Biochemist: The target is an Hsp20/alpha crystallin family protein from a Deltaproteobacteria bacterium.

Target sequence: MAKPSDEREVKIYRVERSFQGYLDRALGEEKVREPLVDIYETKERVRIEVELPGVKRDEIEAYVIKDKVFVRGYKREEFYLEVGEEKRKFICLEREFGEYYREIEMPVPCNTAQGRARLEDGVLVIEFPKVEDRRGQRRDIKIE

Starting minibinder: SRPIAEFSAYIARTDPEILREGGRNALRFNPSPEYRRRVIDLLRQIAREYGNPAAEALAAYLEQ

Structural biologist: All the structures and binding effects here are computed predictions, not measurements.

Biochemist: What do I18Y and E21V, in the binder's second helix, do in the first round?

Structural biologist: Predicted affinity decreases. Both positions leave the target's Lys11 to Val15 stretch as the binder shifts. Tyr18 hydrogen-bonds to target Glu77, and both new side chains rest on Phe90 and Leu93, apparently a poorer site. The starting design remains the incumbent.

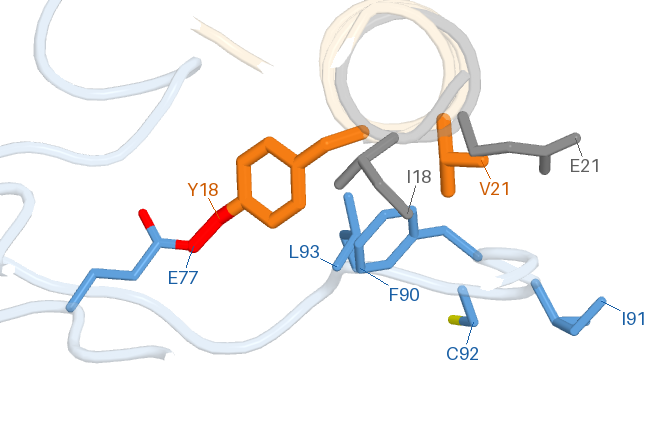
I18Y and E21V near target Glu77, Phe90 and Leu93, with the old binder overlaid on the new pose; old side chains are gray, new ones orange and target residues blue. Dashes in these pictures mark polar contacts in a single prediction; only those that persist from model to model count as bonds in the text.

Biochemist: And F7D, in the first helix?

Structural biologist: The modelled interaction gets stronger, so this becomes the incumbent. Phe7 lay against target Phe19, Tyr22 and Leu23, while Asp7 keeps only Tyr22. Losing hydrophobic contact hardly explains a gain, but rearrangement might: binder Ile11 reaches target Phe19, and binder Tyr35 hydrogen-bonds to Asp24.

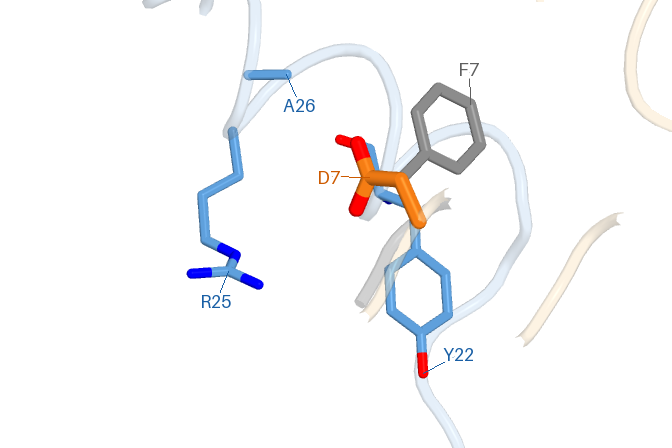
F7D beside target Tyr22, Arg25 and Ala26, with the old binder overlaid on the new pose.

Biochemist: What about F29M, in the second helix?

Structural biologist: It is predicted to stabilize the complex and is carried forward. Like the ring, methionine contacts target Val32, Glu99 and Tyr101, but it trades Arg72 for Gln20. A flexible hydrophobic chain seems to suit this recess, though that needn't make it generally preferable to phenylalanine.

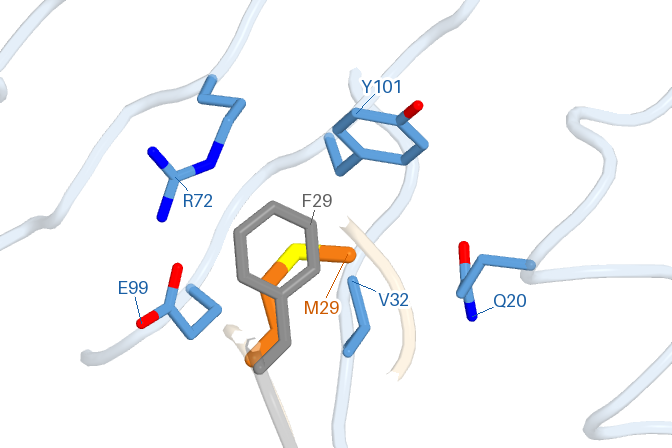
F29M among target Gln20, Val32, Arg72, Glu99 and Tyr101.

Biochemist: How does E21L fare?

Structural biologist: Predicted affinity is far lower, and we keep the incumbent. There, Glu21 hydrogen-bonds to target Tyr63 and lies against Ile65 and Phe70. Leucine cannot make that bond, which may be why the variant has no reliable placement.

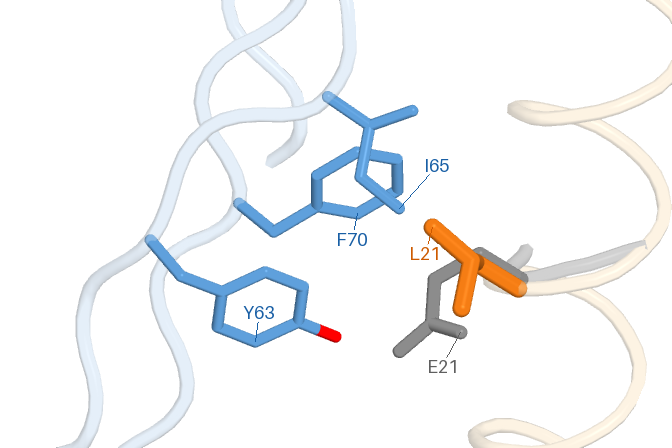
E21L overlaid on the earlier pose, near target Tyr63, Ile65 and Phe70.

Biochemist: Suppose E21D comes with R13L, in the first helix?

Structural biologist: The pair is expected to hurt badly and is dropped. No convincing complex emerges. Leucine forfeits Arg13's salt bridge to target Glu16, and aspartate may be too short to reach Tyr63, but their effects can't be separated.

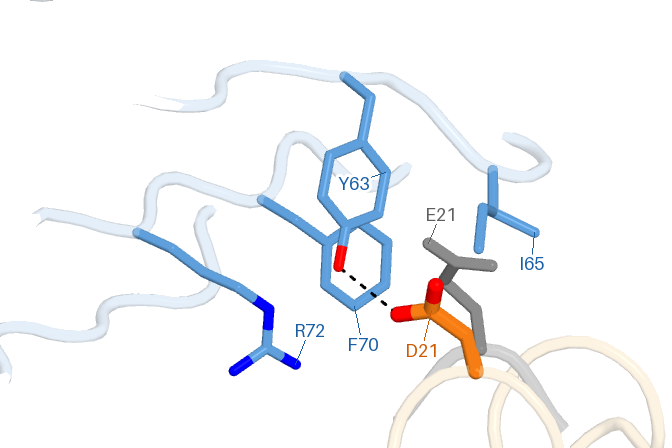
E21D near target Tyr63, Ile65, Phe70 and Arg72.

Biochemist: What happens with I11R in the first helix and G23N in the second?

Structural biologist: They are predicted to destabilize the complex severely, leaving its arrangement uncertain and the incumbent in place. Ile11 rests on target Phe19, which Gly23 only grazes. A charge beside that ring could be costly, as could crowding where glycine was.

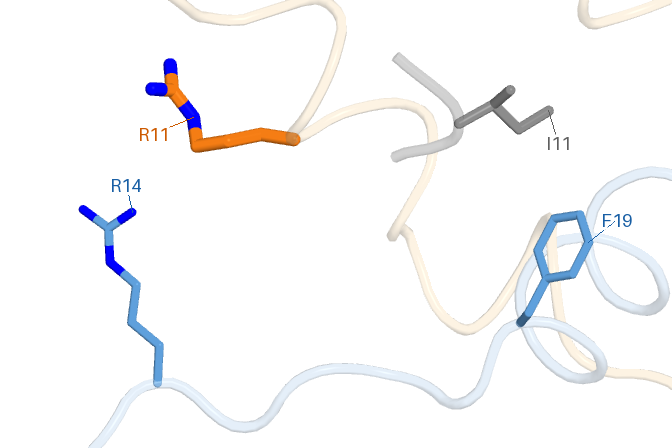
I11R overlaid on the earlier pose, near target Arg14 and Phe19.

Biochemist: And A26S, in the second helix?

Structural biologist: The modelled interaction gets weaker, so alanine stays. Serine turns a packing contact with target Gln20 into a hydrogen bond, while binder Leu19 loses target Phe19. Perhaps the bond doesn't repay the cost of taking a hydroxyl out of water.

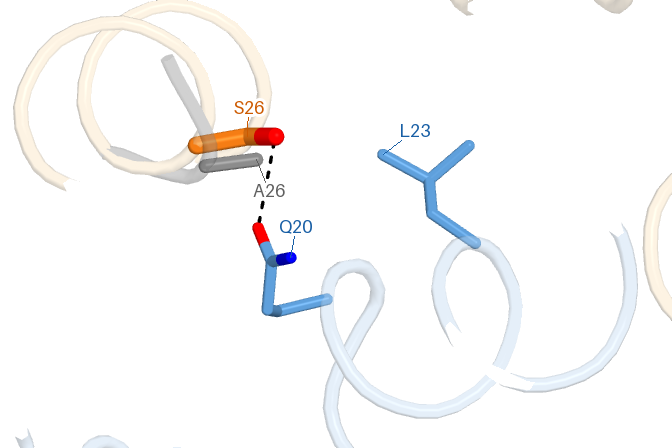
A26S beside target Gln20 and Leu23.

Biochemist: What comes of D7L with L58A, in the fourth helix?

Structural biologist: Predicted affinity increases, giving a new incumbent. Leu7 gives up aspartate's salt bridge to target Arg25 but covers Phe19, Tyr22 and Leu23, a hydrophobic face that should suit it. Ala58 loses leucine's contact with Phe19. Either substitution could be responsible.

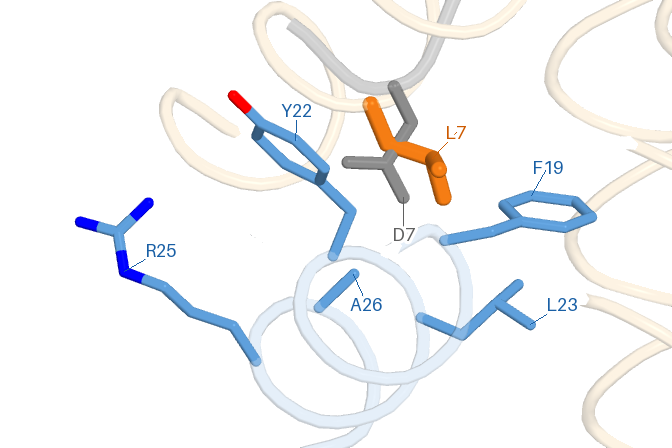
D7L against target Phe19, Tyr22, Leu23, Arg25 and Ala26.

Biochemist: How about L7S and R13I together?

Structural biologist: Predicted affinity falls steeply, and neither is kept. The binder finds no dependable position. Serine would leave that hydrophobic face uncovered, and isoleucine can't pair with target Glu16. Since aspartate was tolerated at position 7, I wouldn't blame serine alone.

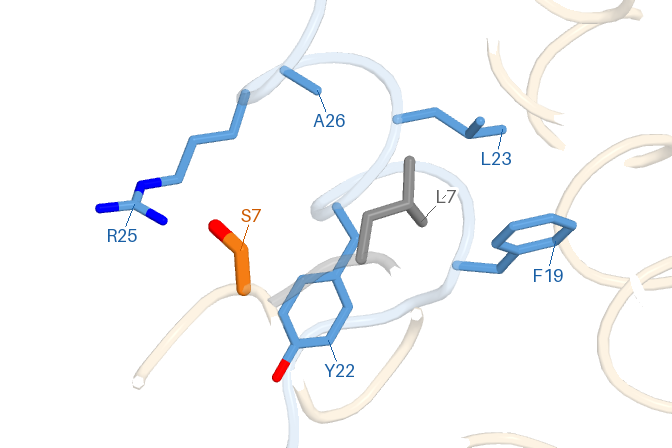
L7S overlaid on the earlier pose, near target Phe19, Tyr22 and Leu23.

Biochemist: What of I11Y with L42F, in the third helix?

Structural biologist: The modelled interaction becomes much weaker, and the incumbent stands. Tyr11 still meets target Phe19, and Phe42 spreads from Leu27 onto Leu23 and Ala26. However, binder Tyr10, Ile18 and Leu19 lose contacts, suggesting that the added bulk disturbs the surrounding fit.

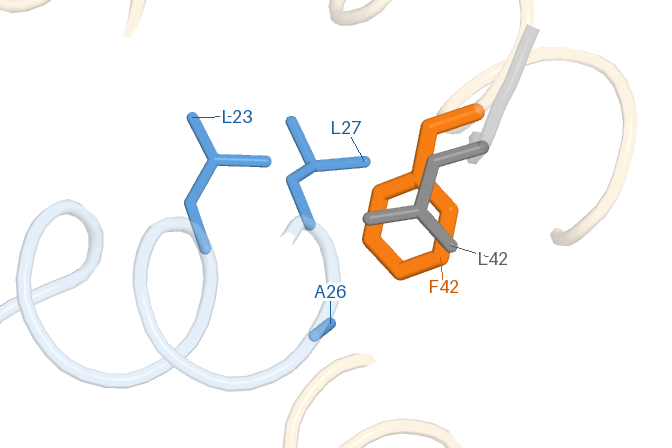
L42F against target Leu23, Ala26 and Leu27.

Biochemist: And I4V, in the first helix, with I18S?

Structural biologist: These are expected to hurt greatly and are discarded. Position 4 just brushes target Ala26 either way. Ile18 lies across target Ile65, Lys68 and Phe70, whereas serine retains only Lys68, making lost hydrophobic cover the likelier cause.

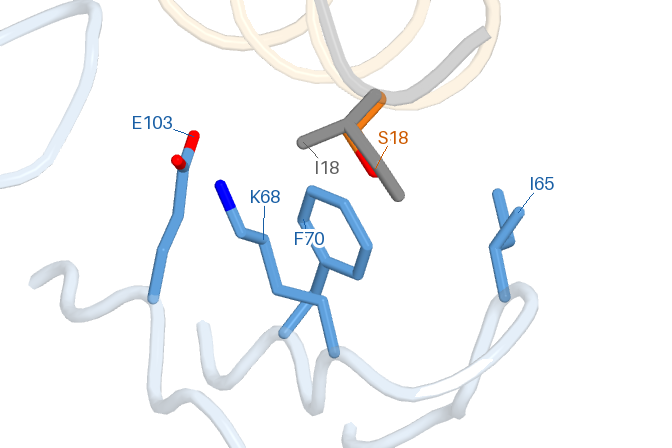
I18S near target Ile65, Lys68, Phe70 and Glu103.

Biochemist: What does L19F do in the binder's second helix?

Structural biologist: It is predicted to destabilize the complex greatly, so leucine stays. The new ring keeps leucine's contact with the target's Phe19 and adds Val15, but the binder shifts, breaking its Glu6 salt bridge to Arg25. The ring is probably too bulky for the original fit.

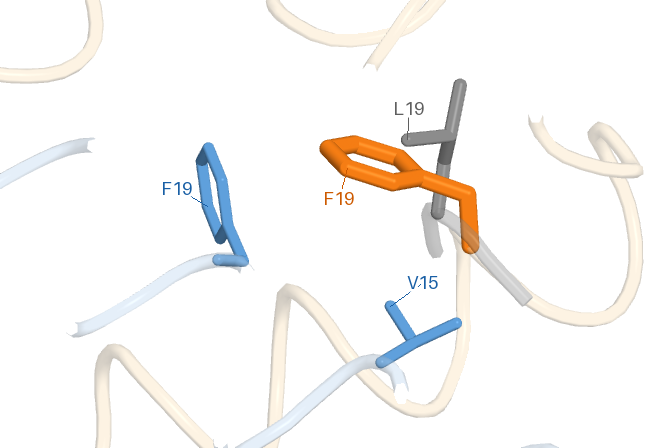
L19F beside target Val15 and Phe19, with the old binder overlaid on the new pose.

Biochemist: And R28L, further along that helix?

Structural biologist: Predicted affinity is about the same, so the incumbent holds. Arg28 sits against target Arg72, and leucine nearly loses touch with it. Relief from charge repulsion may be offset by lost packing, including binder Ile18's with Ile65 and Phe70.

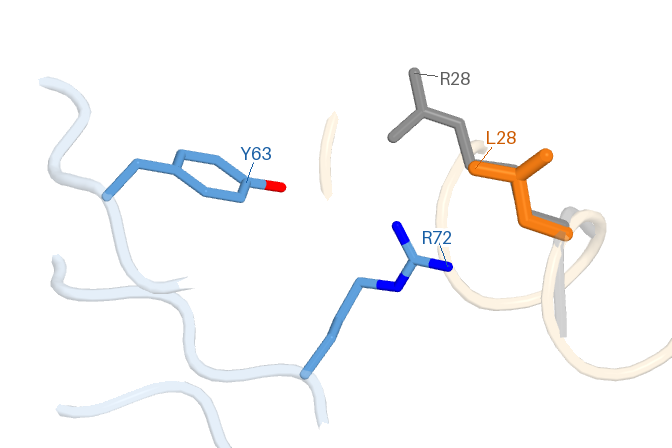
R28L near target Tyr63 and Arg72.

Biochemist: How do E6S, in the first helix, and L19M fare?

Structural biologist: Predicted affinity is lower, and both are left behind. Ser6 still touches target Tyr22 but lacks glutamate's salt bridge to Arg25, while Met19 preserves the contact with target Phe19. The missing charge pair is a plausible cause, though it isn't isolated.

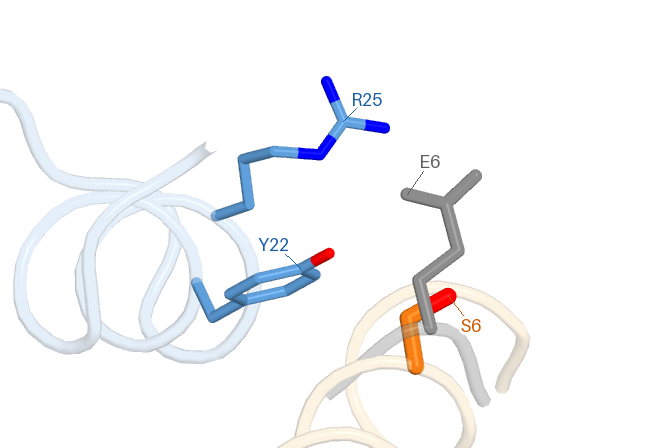
E6S beside target Tyr22 and Arg25.

Biochemist: What about D15A, in the loop between the first two helices?

Structural biologist: It is expected to hurt, so aspartate remains. Alanine still touches target Lys66 but can't form the salt bridge, and binder Glu17 and Ile18 slip off Ile65. The charge pair probably steadies this edge of the interface.

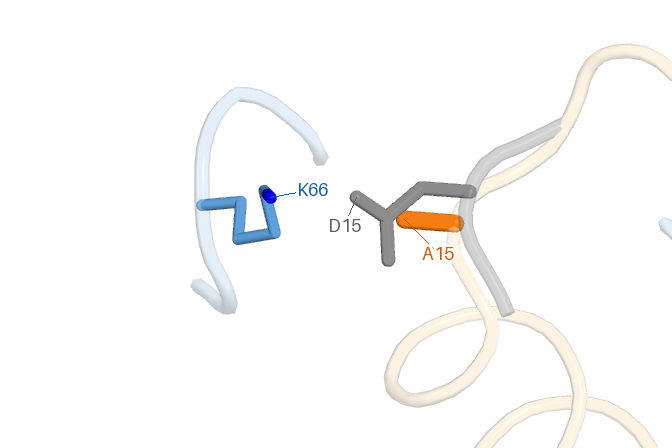
D15A beside target Lys66.

Biochemist: What if M29F puts phenylalanine back?

Structural biologist: The modelled interaction is essentially unchanged, and methionine is retained. The ring keeps methionine's partners and adds target Arg72, while binder Ile18 loses some packing. Methionine's earlier advantage thus seems to depend on the rest of the design.

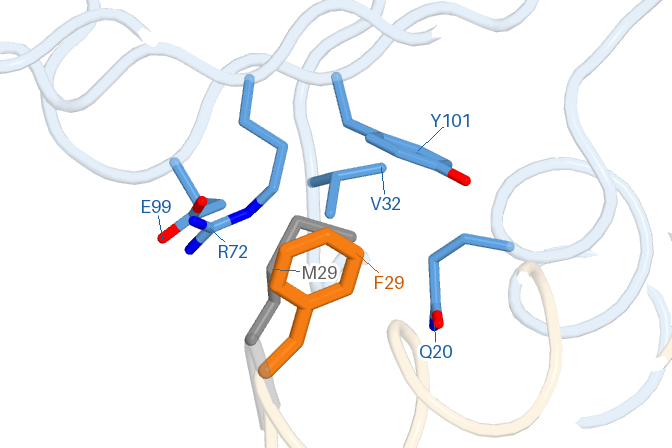
M29F among target Gln20, Val32, Arg72, Glu99 and Tyr101.

Biochemist: And M29A?

Structural biologist: Predicted affinity decreases sharply, so the incumbent stays. Alanine reaches only target Glu99, abandoning Gln20, Val32 and Tyr101. This recess appears to need a large side chain to fill it.

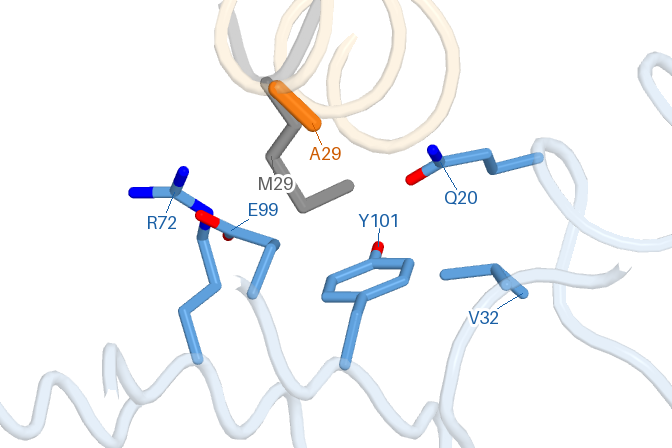
M29A near target Gln20, Val32, Arg72, Glu99 and Tyr101.

Biochemist: What does I4T do?

Structural biologist: Predicted affinity hardly changes, and it isn't adopted. Threonine, like isoleucine, only skims target Ala26, so this position probably contributes little.

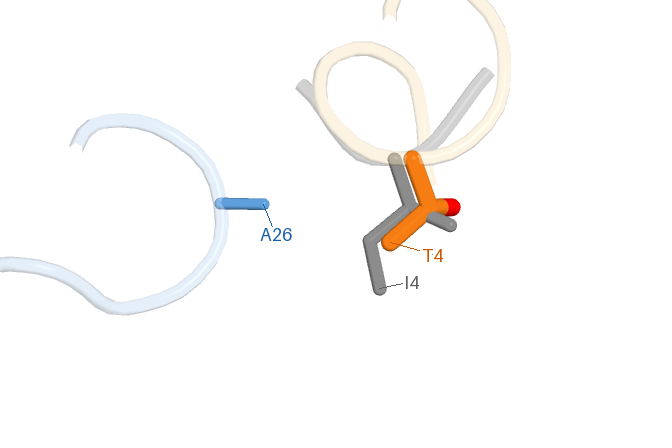
I4T near target Ala26.

Biochemist: And I18L together with L42F?

Structural biologist: The modelled interaction gets far weaker, and both are rejected. Phe42 again adds target Leu23 and Ala26, but the binder shifts, and position 18 leaves Ile65, Lys68 and Phe70 for Lys11 and Val15. Both pairs containing L42F fare poorly, which casts suspicion on it without clearing Leu18.

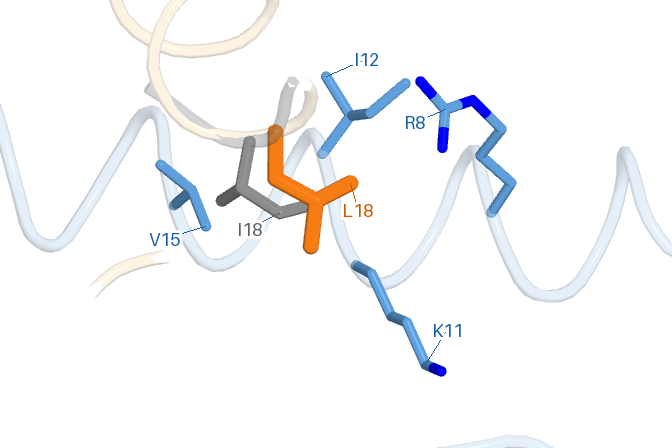
I18L near target Arg8, Lys11, Ile12 and Val15, with the old binder overlaid on the new pose.

Biochemist: Which design comes out best overall?

Structural biologist: The incumbent from round eight, which differs from the start by F7L, F29M and L58A. Its predicted affinity is far higher, and its interface is modelled with confidence.

Final sequence: SRPIAELSAYIARTDPEILREGGRNALRMNPSPEYRRRVIDLLRQIAREYGNPAAEAAAAYLEQ

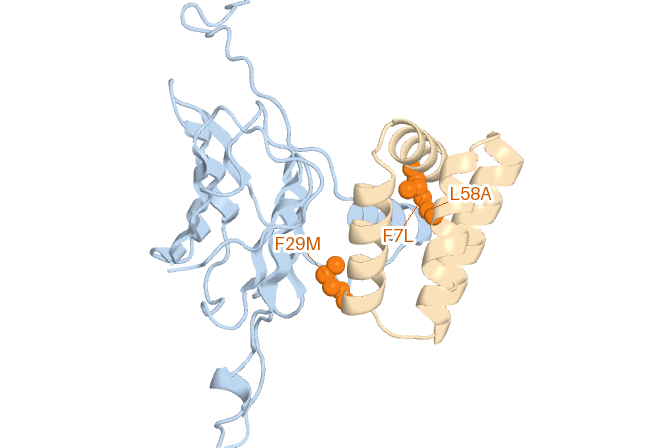
The whole final complex, with the target pale blue, the binder pale orange and side chains that differ from the start as orange spheres.

Biochemist: So what does this target want from a binder?

Structural biologist: The predictions favor aliphatic side chains at binder positions 7, 11, 19 and 42 against the target helix bearing Phe19, Tyr22, Leu23 and Leu27. They favor isoleucine at 18 over target Ile65 and Phe70, methionine or phenylalanine at 29 beside Val32 and Tyr101, and alanine over serine at 26.

Among polar contacts, they favor binder Glu21 bonding to target Tyr63 and binder Asp15 pairing with Lys66. Binder Glu6 and Arg13, opposite Arg25 and Glu16, also look worth keeping, though they change only in pairs. Positions 4 and 28 seem more forgiving. Avoid shrinking position 29, replacing Glu21 with a hydrophobic residue, or putting an aromatic ring at 19, and be wary of rings at 11 and 42.